A phenylalanine on one of the target's helices offered an aromatic surface, flanked by aliphatic side chains and a nearby lysine. The target was an MBL fold metallo-hydrolase from Bacillus, possibly a single domain of it, and the binder was a 71-residue miniprotein. All structures and outcomes here were computed, not measured.

Target sequence: PRRISMAIDEKTSIPGLDGWSIIETPGHAQGHITLYRQSDGVLIGGDTLLAKISPNPLLEPPLPGMTERPKPQLQYNASLRKLEAYPISLVHSGHGPDFSGASQLIEKRLARQHERAMGVKQMLEEEGRLTVFDICKRLFPSAYQKELSLTISETVGQIDYLLELGEISAIEESAVLYSSSGVV

Starting binder: QLRVRVRRENGEWRLEMPLDSGLSNRKRIAIYELLYEVGLDSISAIFGIPPLRISEAVAERVRAIIAEADD

Computed backbone of the complex, before any changes:
Amino acid sequence: PRRISMAIDEKTSIPGLDGWSIIETPGHAQGHITLYRQSDGVLIGGDTLLAKISPNPLLEPPLPGMTERPKPQLQYNASLRKLEAYPISLVHSGHGPDFSGASQLIEKRLARQHERAMGVKQMLEEEGRLTVFDICKRLFPSAYQKELSLTISETVGQIDYLLELGEISAIEESAVLYSSSGVV
Amino acid sequence: QLRVRVRRENGEWRLEMPLDSGLSNRKRIAIYELLYEVGLDSISAIFGIPPLRISEAVAERVRAIIAEADD
Repeated sequence: PRRISMAIDEKTSIPGLDGWSIIETPGHAQGHITLYRQSDGVLIGGDTLLAKISPNPLLEPPLPGMTERPKPQLQYNASLRKLEAYPISLVHSGHGPDFSGASQLIEKRLARQHERAMGVKQMLEEEGRLTVFDICKRLFPSAYQKELSLTISETVGQIDYLLELGEISAIEESAVLYSSSGVV
Repeated sequence: QLRVRVRRENGEWRLEMPLDSGLSNRKRIAIYELLYEVGLDSISAIFGIPPLRISEAVAERVRAIIAEADD
């Protein structure tokens, strides 16, 4: 019987699954992979691509021996853009129905995430300097108390994305505050 | 089992409150609100790396929140 006794990456051949490529797709969970069959474009998409649900990239602590946490929203976006390079005919998802139209779904999800992030930037333009928790409460005024881990993860993801784009800056005083970049 | 730590180390108070702290959401929110009021970034407390430096007054309030009945 086969056990996973070695590290698996995009260059690992899977015995018994000739014709399939491993695609590393972190962001929903560290170490997440998908499997792609080049002959017909079938993707076993795990939790990375679901027909009706955009998975929430969850905050995780730094890996052992590391001081910096991963940035799951950036990883997830990169995973989606990586999948765009593959001609995908059909997705077998981890949950929910099989579906086609992966490229259009990816573009839609990246665009929606971008739009949500730019809403945070607008909030900062209007409100000035806010902490992460300030932003979270404004984004999810009804939900943050009940869905705390999910709403904080979403909020940090948008902040990480905006920082990567240079659209906001971190301001370190007695706390880290975020403000829109380039606004007077 | 709670994984939150409020400890005095080398003359300084420190808070560790990882994502899997075991605290109810009510208590987590109360602590985040407290940290915000005193100008501390709650994300560092969520991950506990490095342990967040807090004042003695903040440490006392965090301990009180932890000790509250959850219902």

That phenylalanine, the target's Phe133, lay against Ile29, Tyr32 and Glu33 of the binder's first helix. The binder's second helix met the target's Val132, Ile152 and Val156, along with a loop region around Leu59. Every mutation below was made on the binder, starting from the running best.

## Mutant 1: Ser42Val and Ile43Gln

Ser42Val with Ile43Gln on the binder: predicted binding up versus the starting design. Both sat in the second helix. Ser42 had made no steady contact, and Val42 only grazed the target's Val132 and Phe133. Ile43 had packed against the target's Val132 and Val156, whereas Gln43 kept Val132 and hydrogen-bonded to the target's Arg69 and Tyr178. An amide plausibly suited this border between greasy and polar surface, though neither mutation was tested alone. This became the running best.

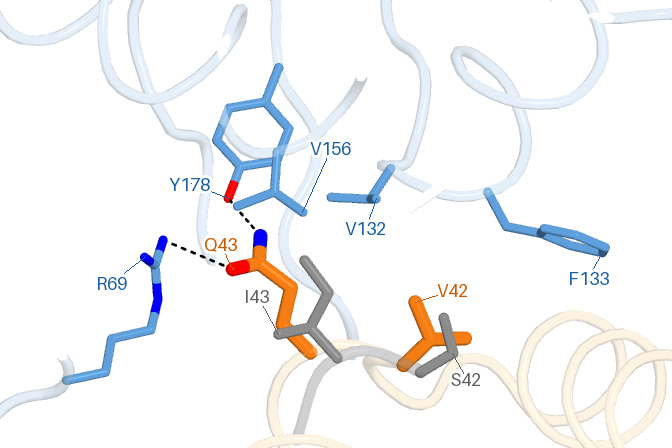
Ile43Gln and Ser42Val near the target's Arg69, Val132, Phe133, Val156 and Tyr178, with old side chains gray, new ones orange and target residues blue. Dashes in these pictures mark polar contacts in a single prediction; the text follows the consensus of the predictions, so the two can differ.

## Mutant 2: Asn25Asp and Glu33Asp

Status of Asn25Asp with Glu33Asp: predicted affinity greatly diminished versus the running best. In the first helix, Asn25 had hydrogen-bonded to the backbone of the target's Gln145 and Lys146, while Glu33 had packed on the target's Phe133 and formed a salt bridge with its Lys137. The mutant could not be placed confidently, so its own contacts were unknown. It was discarded.

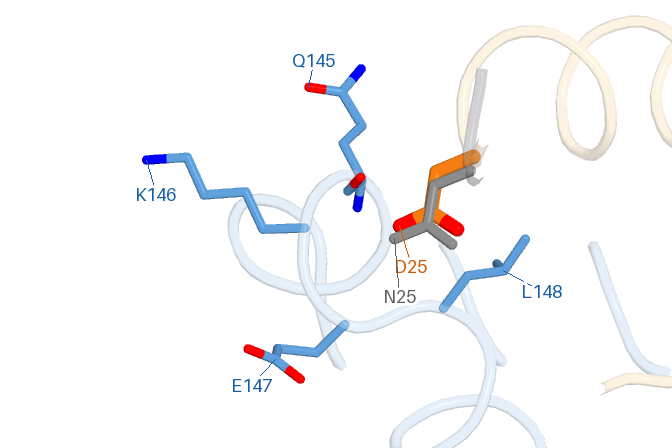
Asn25Asp beside the target's Gln145, Lys146, Glu147 and Leu148.

## Mutant 3: Pro18Ser and Glu33Asp

Compared with the running best, the binder carrying Pro18Ser and Glu33Asp showed a large predicted gain in affinity. Loop position 18 made no steady target contact before or after. The shorter Asp33 gave up the salt bridge and only brushed the target's Phe133 and Lys137, and the binder's Tyr32 lost contact with the target's Ile152. These contacts did not explain the gain, but the salt bridge appeared dispensable. Both mutations were carried forward.

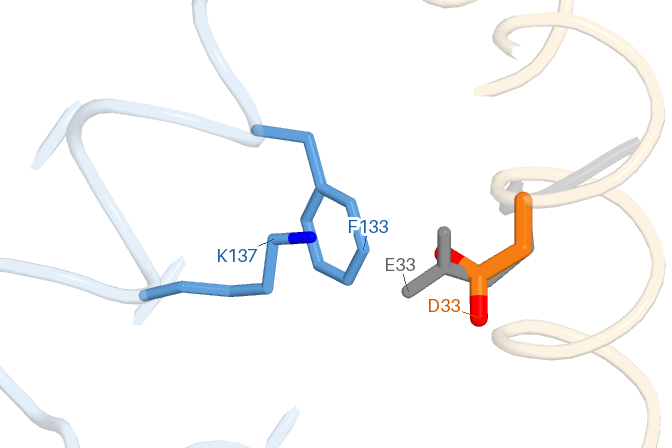
Glu33Asp beside the target's Phe133 and Lys137.

## Mutant 4: Asn10Asp and Asn25Asp

Asn10Asp with Asn25Asp on the binder: predicted binding far down from the running best. Loop position 10 had no steady contact in either form. Asp25 still packed on the target's Leu148, but traded the backbone hydrogen bonds to the target's Gln145 and Lys146 for one to Leu148. Asparagine can donate hydrogen bonds to backbone carbonyls and charged aspartate cannot, a likely reason for the loss. Neither mutation was kept.

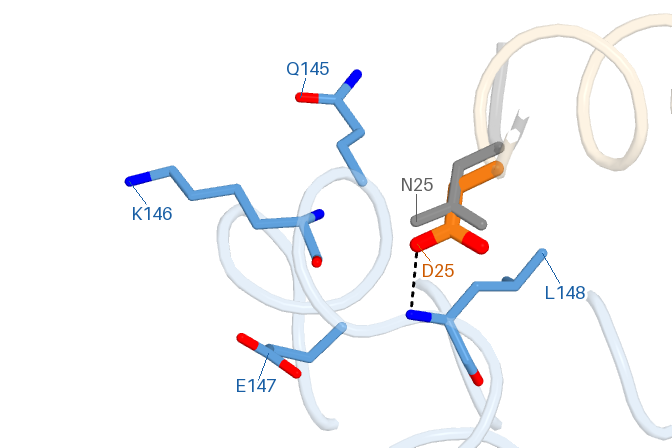
Asn25Asp with the target's Gln145 through Leu148.

## Mutant 5: Leu2Met and Ile46Leu

Status of Leu2Met with Ile46Leu: modelled affinity sharply diminished versus the running best. Leu2, in a loop, had made no steady contact, while Ile46 in the second helix had packed on the target's Ile152. No reliable pose emerged. Leucine is as greasy as isoleucine but branches differently, so shape may have mattered here. The pair was dropped.

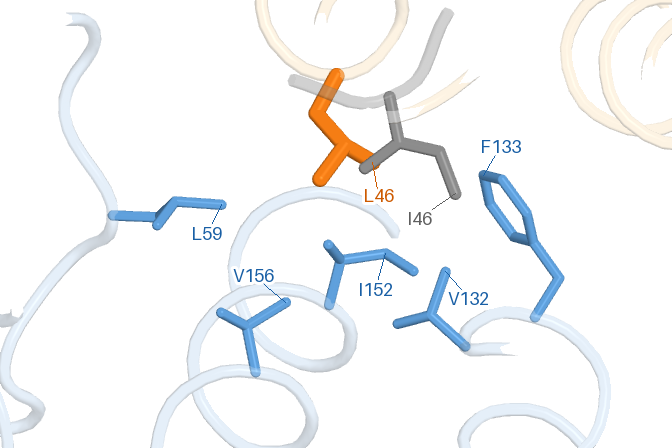
Ile46Leu among the target's Leu59, Val132, Phe133, Ile152 and Val156.

## Mutant 6: Asn25Asp and Ser44Gln

Relative to the running best, the binder carrying Asn25Asp and Ser44Gln showed a large predicted loss of affinity. Ser44, in the second helix, had no steady contact to lose, and the mutant's placement was uncertain. Asp25 had now fared badly with three different partners, which pointed toward the missing amide. The running best stood.

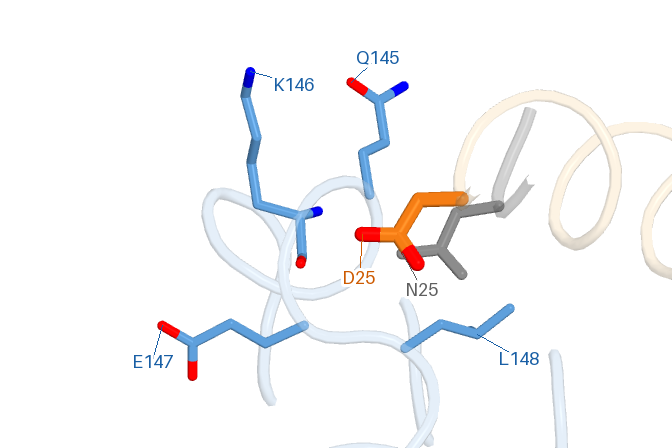
Asn25Asp facing the target's Gln145, Lys146, Glu147 and Leu148.

## Mutant 7: Asp41Val and Phe47Ser

Asp41Val with Phe47Ser on the binder: computed binding far below the running best. Asp41, in the loop between the first two helices, had packed on the target's Ala175 and hydrogen-bonded to its Val176 backbone. Phe47, in the second helix, had rested on the target's Leu59, Arg69 and Val156. Valine's side chain cannot hydrogen-bond and serine covers little surface, so either might have hurt. The mutant lacked a trustworthy pose and was set aside.

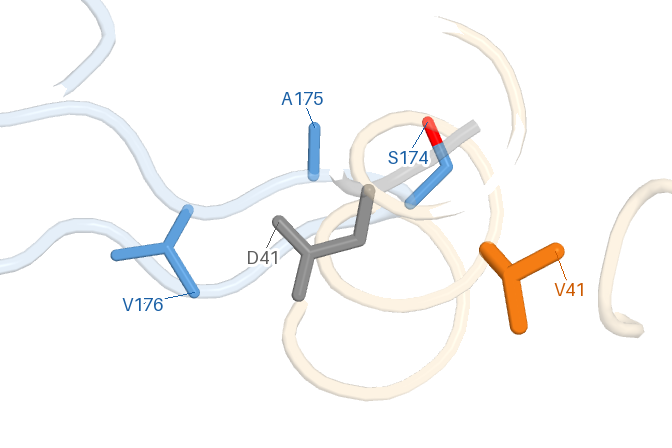
Asp41Val, overlaid on the earlier design's pose, near the target's Ser174, Ala175 and Val176.

## Mutant 8: Ile29Phe and Asp33Leu

Status of Ile29Phe with Asp33Leu: predicted affinity much diminished versus the running best. Ile29 had nestled among the target's Phe133, Tyr144, Gln145 and Leu148, where a ring may have been too bulky. Leu33 removed a charge that had lain near the target's Lys137. Without a confident model, neither explanation could be checked, and both mutations were dropped.

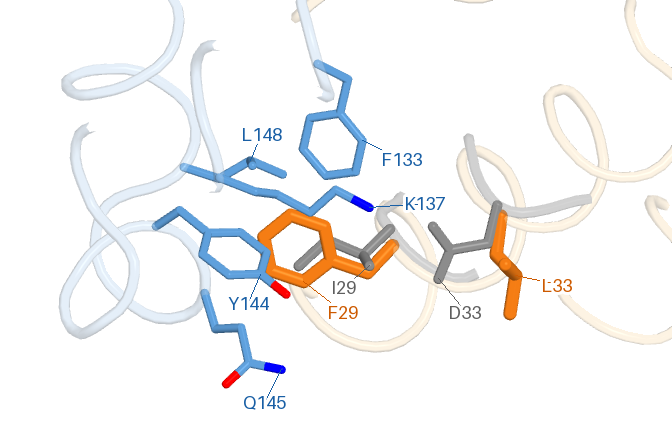
Ile29Phe and Asp33Leu, overlaid on the earlier design's pose, with the target's Phe133, Lys137, Tyr144, Gln145 and Leu148.

## Mutant 9: Asp41Asn and Phe47Trp

Against the running best, the binder carrying Asp41Asn and Phe47Trp showed a steep predicted loss of affinity. Both changes were conservative, yet no dependable pose resulted. Asparagine may have been a weaker acceptor for the target's Val176 backbone, or tryptophan too large for the space by the target's Leu59, Arg69 and Val156. Neither was kept.

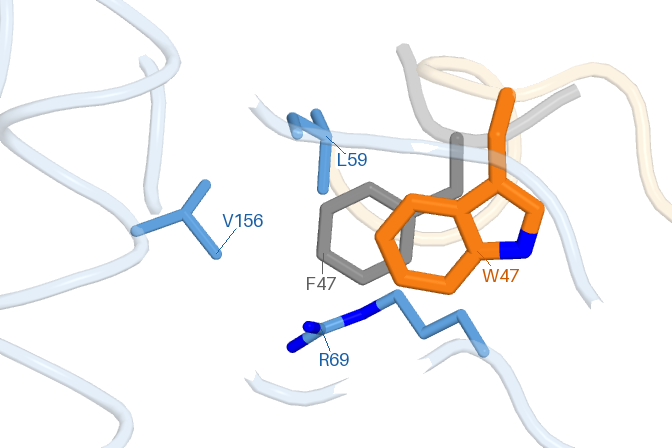
Phe47Trp, overlaid on the earlier design's pose, near the target's Leu59, Arg69 and Val156.

## Mutant 10: Asn25Met and Leu40Trp

Asn25Met with Leu40Trp on the binder: predicted binding well down from the running best. Methionine could not supply Asn25's hydrogen bonds to the target backbone. Leu40, in a loop, had only skimmed the target's Ser174 and Ala175, and tryptophan added considerable bulk there. The binding mode was unresolved, and the mutant was discarded.

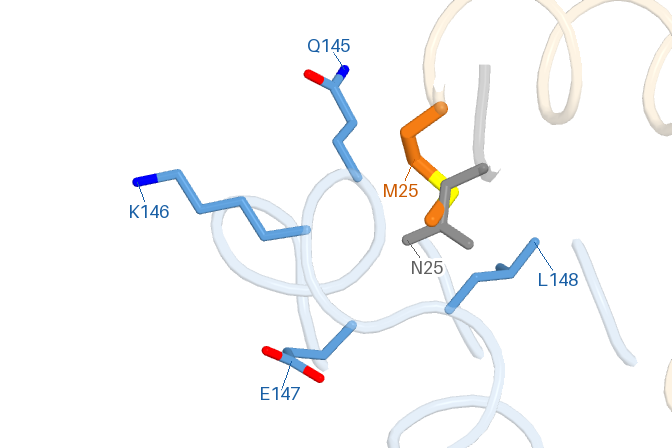
Asn25Met beside the target's Gln145 through Leu148.

## Mutant 11: Ile46Trp and Phe47Lys

Status of Ile46Trp with Phe47Lys: computed affinity greatly diminished versus the running best. Tryptophan may have crowded the target's Ile152, and lysine replaced a ring that had packed on the target's Arg69 with a potentially repulsive positive charge. Both ideas remained conjecture, since the mutant was not confidently positioned. The running best was unchanged.

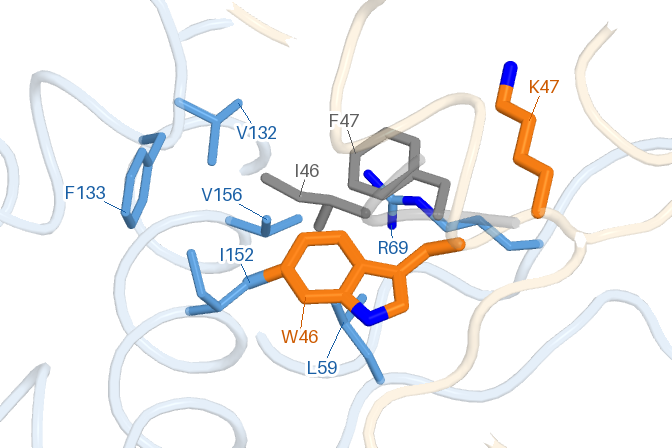
Ile46Trp and Phe47Lys with the target's Leu59, Arg69, Val132, Phe133, Ile152 and Val156.

## Mutant 12: Ile29Phe and Tyr36His

Compared with the running best, the binder carrying Ile29Phe and Tyr36His showed a large expected loss of affinity. Tyr36, in the first helix, had made only glancing contact with the target's Asp134. No credible pose was found, and this second loss with Phe29 was consistent with limited room by the target's Phe133 and Tyr144. The pair was dropped.

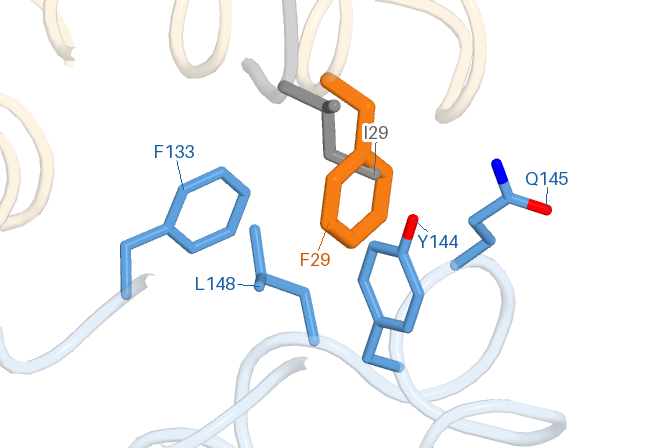
Ile29Phe among the target's Phe133, Tyr144, Gln145 and Leu148.

## Mutant 13: Asp41Leu and Phe47Trp

Asp41Leu with Phe47Trp on the binder: modelled binding far down from the running best. Leucine removed the acceptor for the target's Val176 backbone, and tryptophan again enlarged the ring by the target's Leu59. The pose was uncertain, and because position 41 had always changed together with 47, their effects could not be separated. Neither mutation was retained.

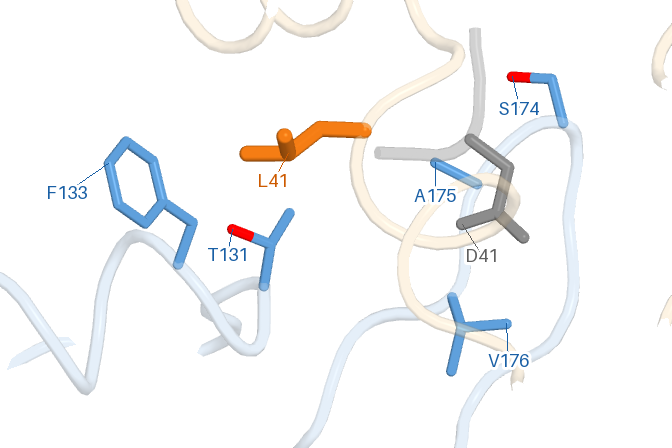
Asp41Leu, overlaid on the earlier design's pose, near the target's Thr131, Phe133, Ser174, Ala175 and Val176.

## Mutant 14: Ile54Met and Ala57Glu

Status of Ile54Met with Ala57Glu: predicted affinity improved over the running best. Neither position, 54 in a strand or 57 in the third helix, touched the target steadily before or after. Elsewhere, the binder's Leu19 left the target's Glu60 and gained its Ser149 and Ile152, while the binder's Asp20 gained the target's Pro61. The effect was probably indirect, perhaps through a resettling of that binder loop. This became the running best.

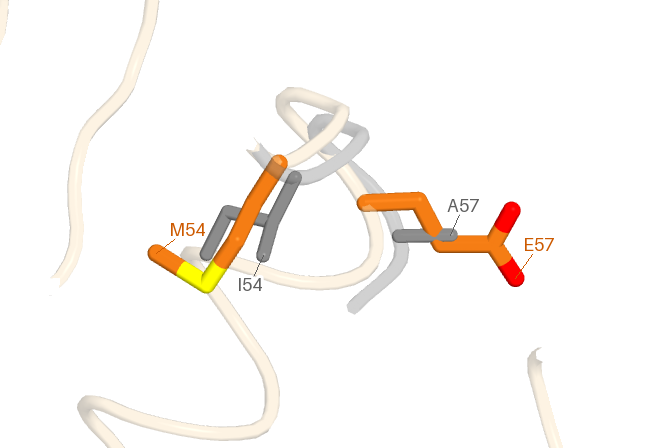
Ile54Met and Ala57Glu, with no target residue close enough to be drawn.

## Mutant 15: Asn25Asp and Arg28Ala

Relative to the running best, the binder carrying Asn25Asp and Arg28Ala showed a large predicted loss of affinity. Arg28, in the first helix, had packed on the target's Leu148 and hydrogen-bonded to its Ser149, both probably beyond alanine's reach. Its importance stayed unclear, however, because Asp25 was already suspect and no firm pose was obtained. The mutant was set aside.

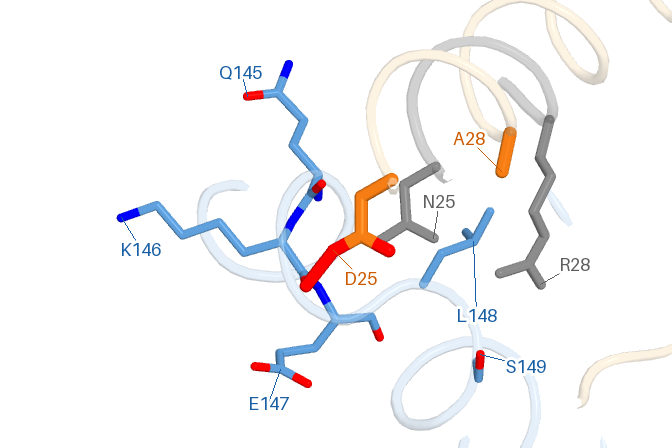
Asn25Asp and Arg28Ala with the target's Gln145 through Ser149.

## Mutant 16: Asn25Ile and Ile46Trp

Asn25Ile with Ile46Trp on the binder: predicted binding sharply down from the running best. Like aspartate and methionine, isoleucine offered no side-chain donor for the backbone of the target's Gln145 and Lys146. Tryptophan again may have been oversized beside the target's Ile152. The mutant had no reliable placement and was discarded.

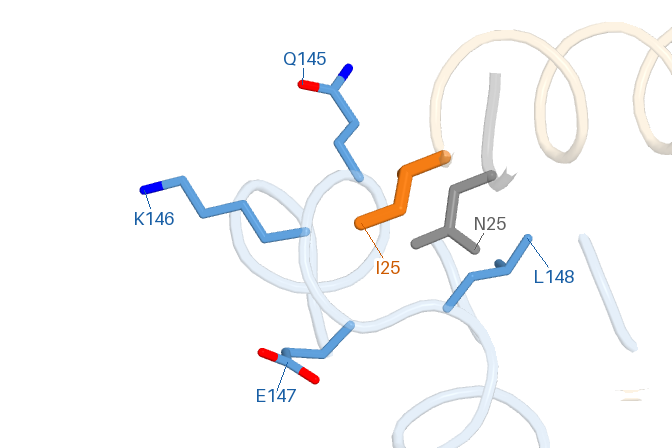
Asn25Ile beside the target's Gln145, Lys146, Glu147 and Leu148.

## Mutant 17: Asp33Glu and Phe47Ala

Status of Asp33Glu with Phe47Ala: computed affinity much diminished versus the running best. Glu33 restored the residue that had once paired with the target's Lys137, while Ala47 removed the ring lying on the target's Leu59, Arg69 and Val156. No convincing pose emerged. Earlier designs with Glu33 had docked, so the missing ring seemed the likelier cause, though both could have contributed. Neither was kept.

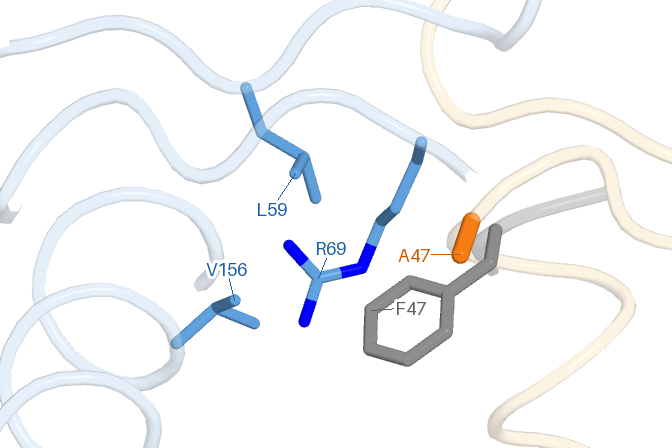
Phe47Ala, overlaid on the earlier design's pose, near the target's Leu59, Arg69 and Val156.

## Mutant 18: Gln43Glu and Ile46Leu

Against the running best, the binder carrying Gln43Glu and Ile46Leu showed a large predicted loss of affinity. Gln43 had packed on the target's Val132, Val176 and Tyr178 and hydrogen-bonded to Tyr178, so glutamate may have put a charge in too sheltered a spot. Leu46, replacing the isoleucine against the target's Ile152, had also featured in an earlier loss. The pose was unresolved, and the pair was dropped.

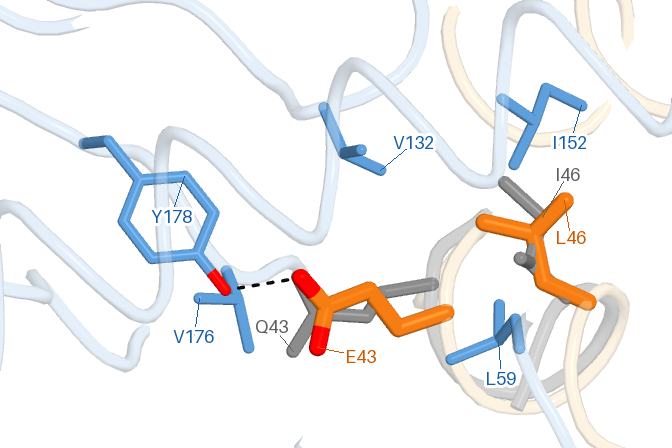
Gln43Glu and Ile46Leu with the target's Leu59, Val132, Ile152, Val176 and Tyr178.

## What the target wanted

The best design overall was mutant 14, which carried Pro18Ser, Glu33Asp, Ser42Val, Ile43Gln, Ile54Met and Ala57Glu. Its interface was modelled confidently, and its predicted binding was far better than that of the starting design.

Final binder: QLRVRVRRENGEWRLEMSLDSGLSNRKRIAIYDLLYEVGLDVQSAIFGIPPLRMSEEVAERVRAIIAEADD

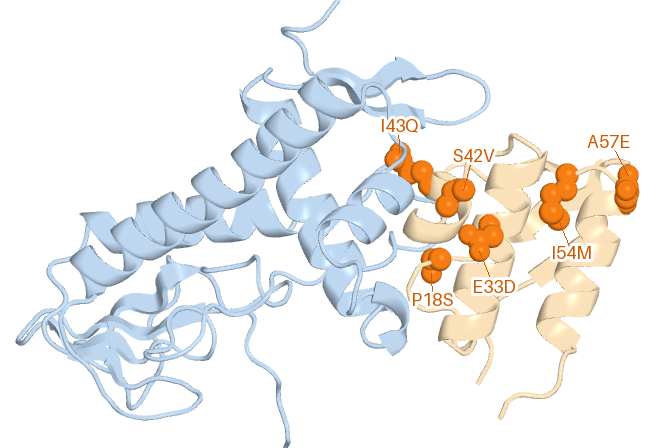
The final complex, with the target pale blue, the binder pale orange and side chains that differ from the start shown as orange spheres.

Because mutations came in pairs, preferences at single positions remained inferences. On the binder's first helix, the predictions favored an amide at 25 for the backbone of the target's Gln145 and Lys146, and a compact hydrophobe, Ile29, among the target's Phe133, Tyr144 and Leu148. Arg28 reached the target's Ser149, and Tyr32 covered its Phe133 and Ile152. No salt bridge from position 33 was needed.

Further along the binder, the predictions favored an acceptor, Asp41, for the target's Val176 backbone and a neutral amide, Gln43, beside its Tyr178. They also favored beta-branched Ile46 against the target's Ile152, and Phe47 over its Leu59, Arg69 and Val156. The binder's Leu19, Asp20 and Ile49 added packing from loops.

The changes to avoid, on these predictions, were losing the donor at 25, enlarging 29, reshaping 46, and making 47 smaller, larger or charged. Replacing Asp41 or putting a charge at 43 also looked risky, though the evidence there was harder to separate.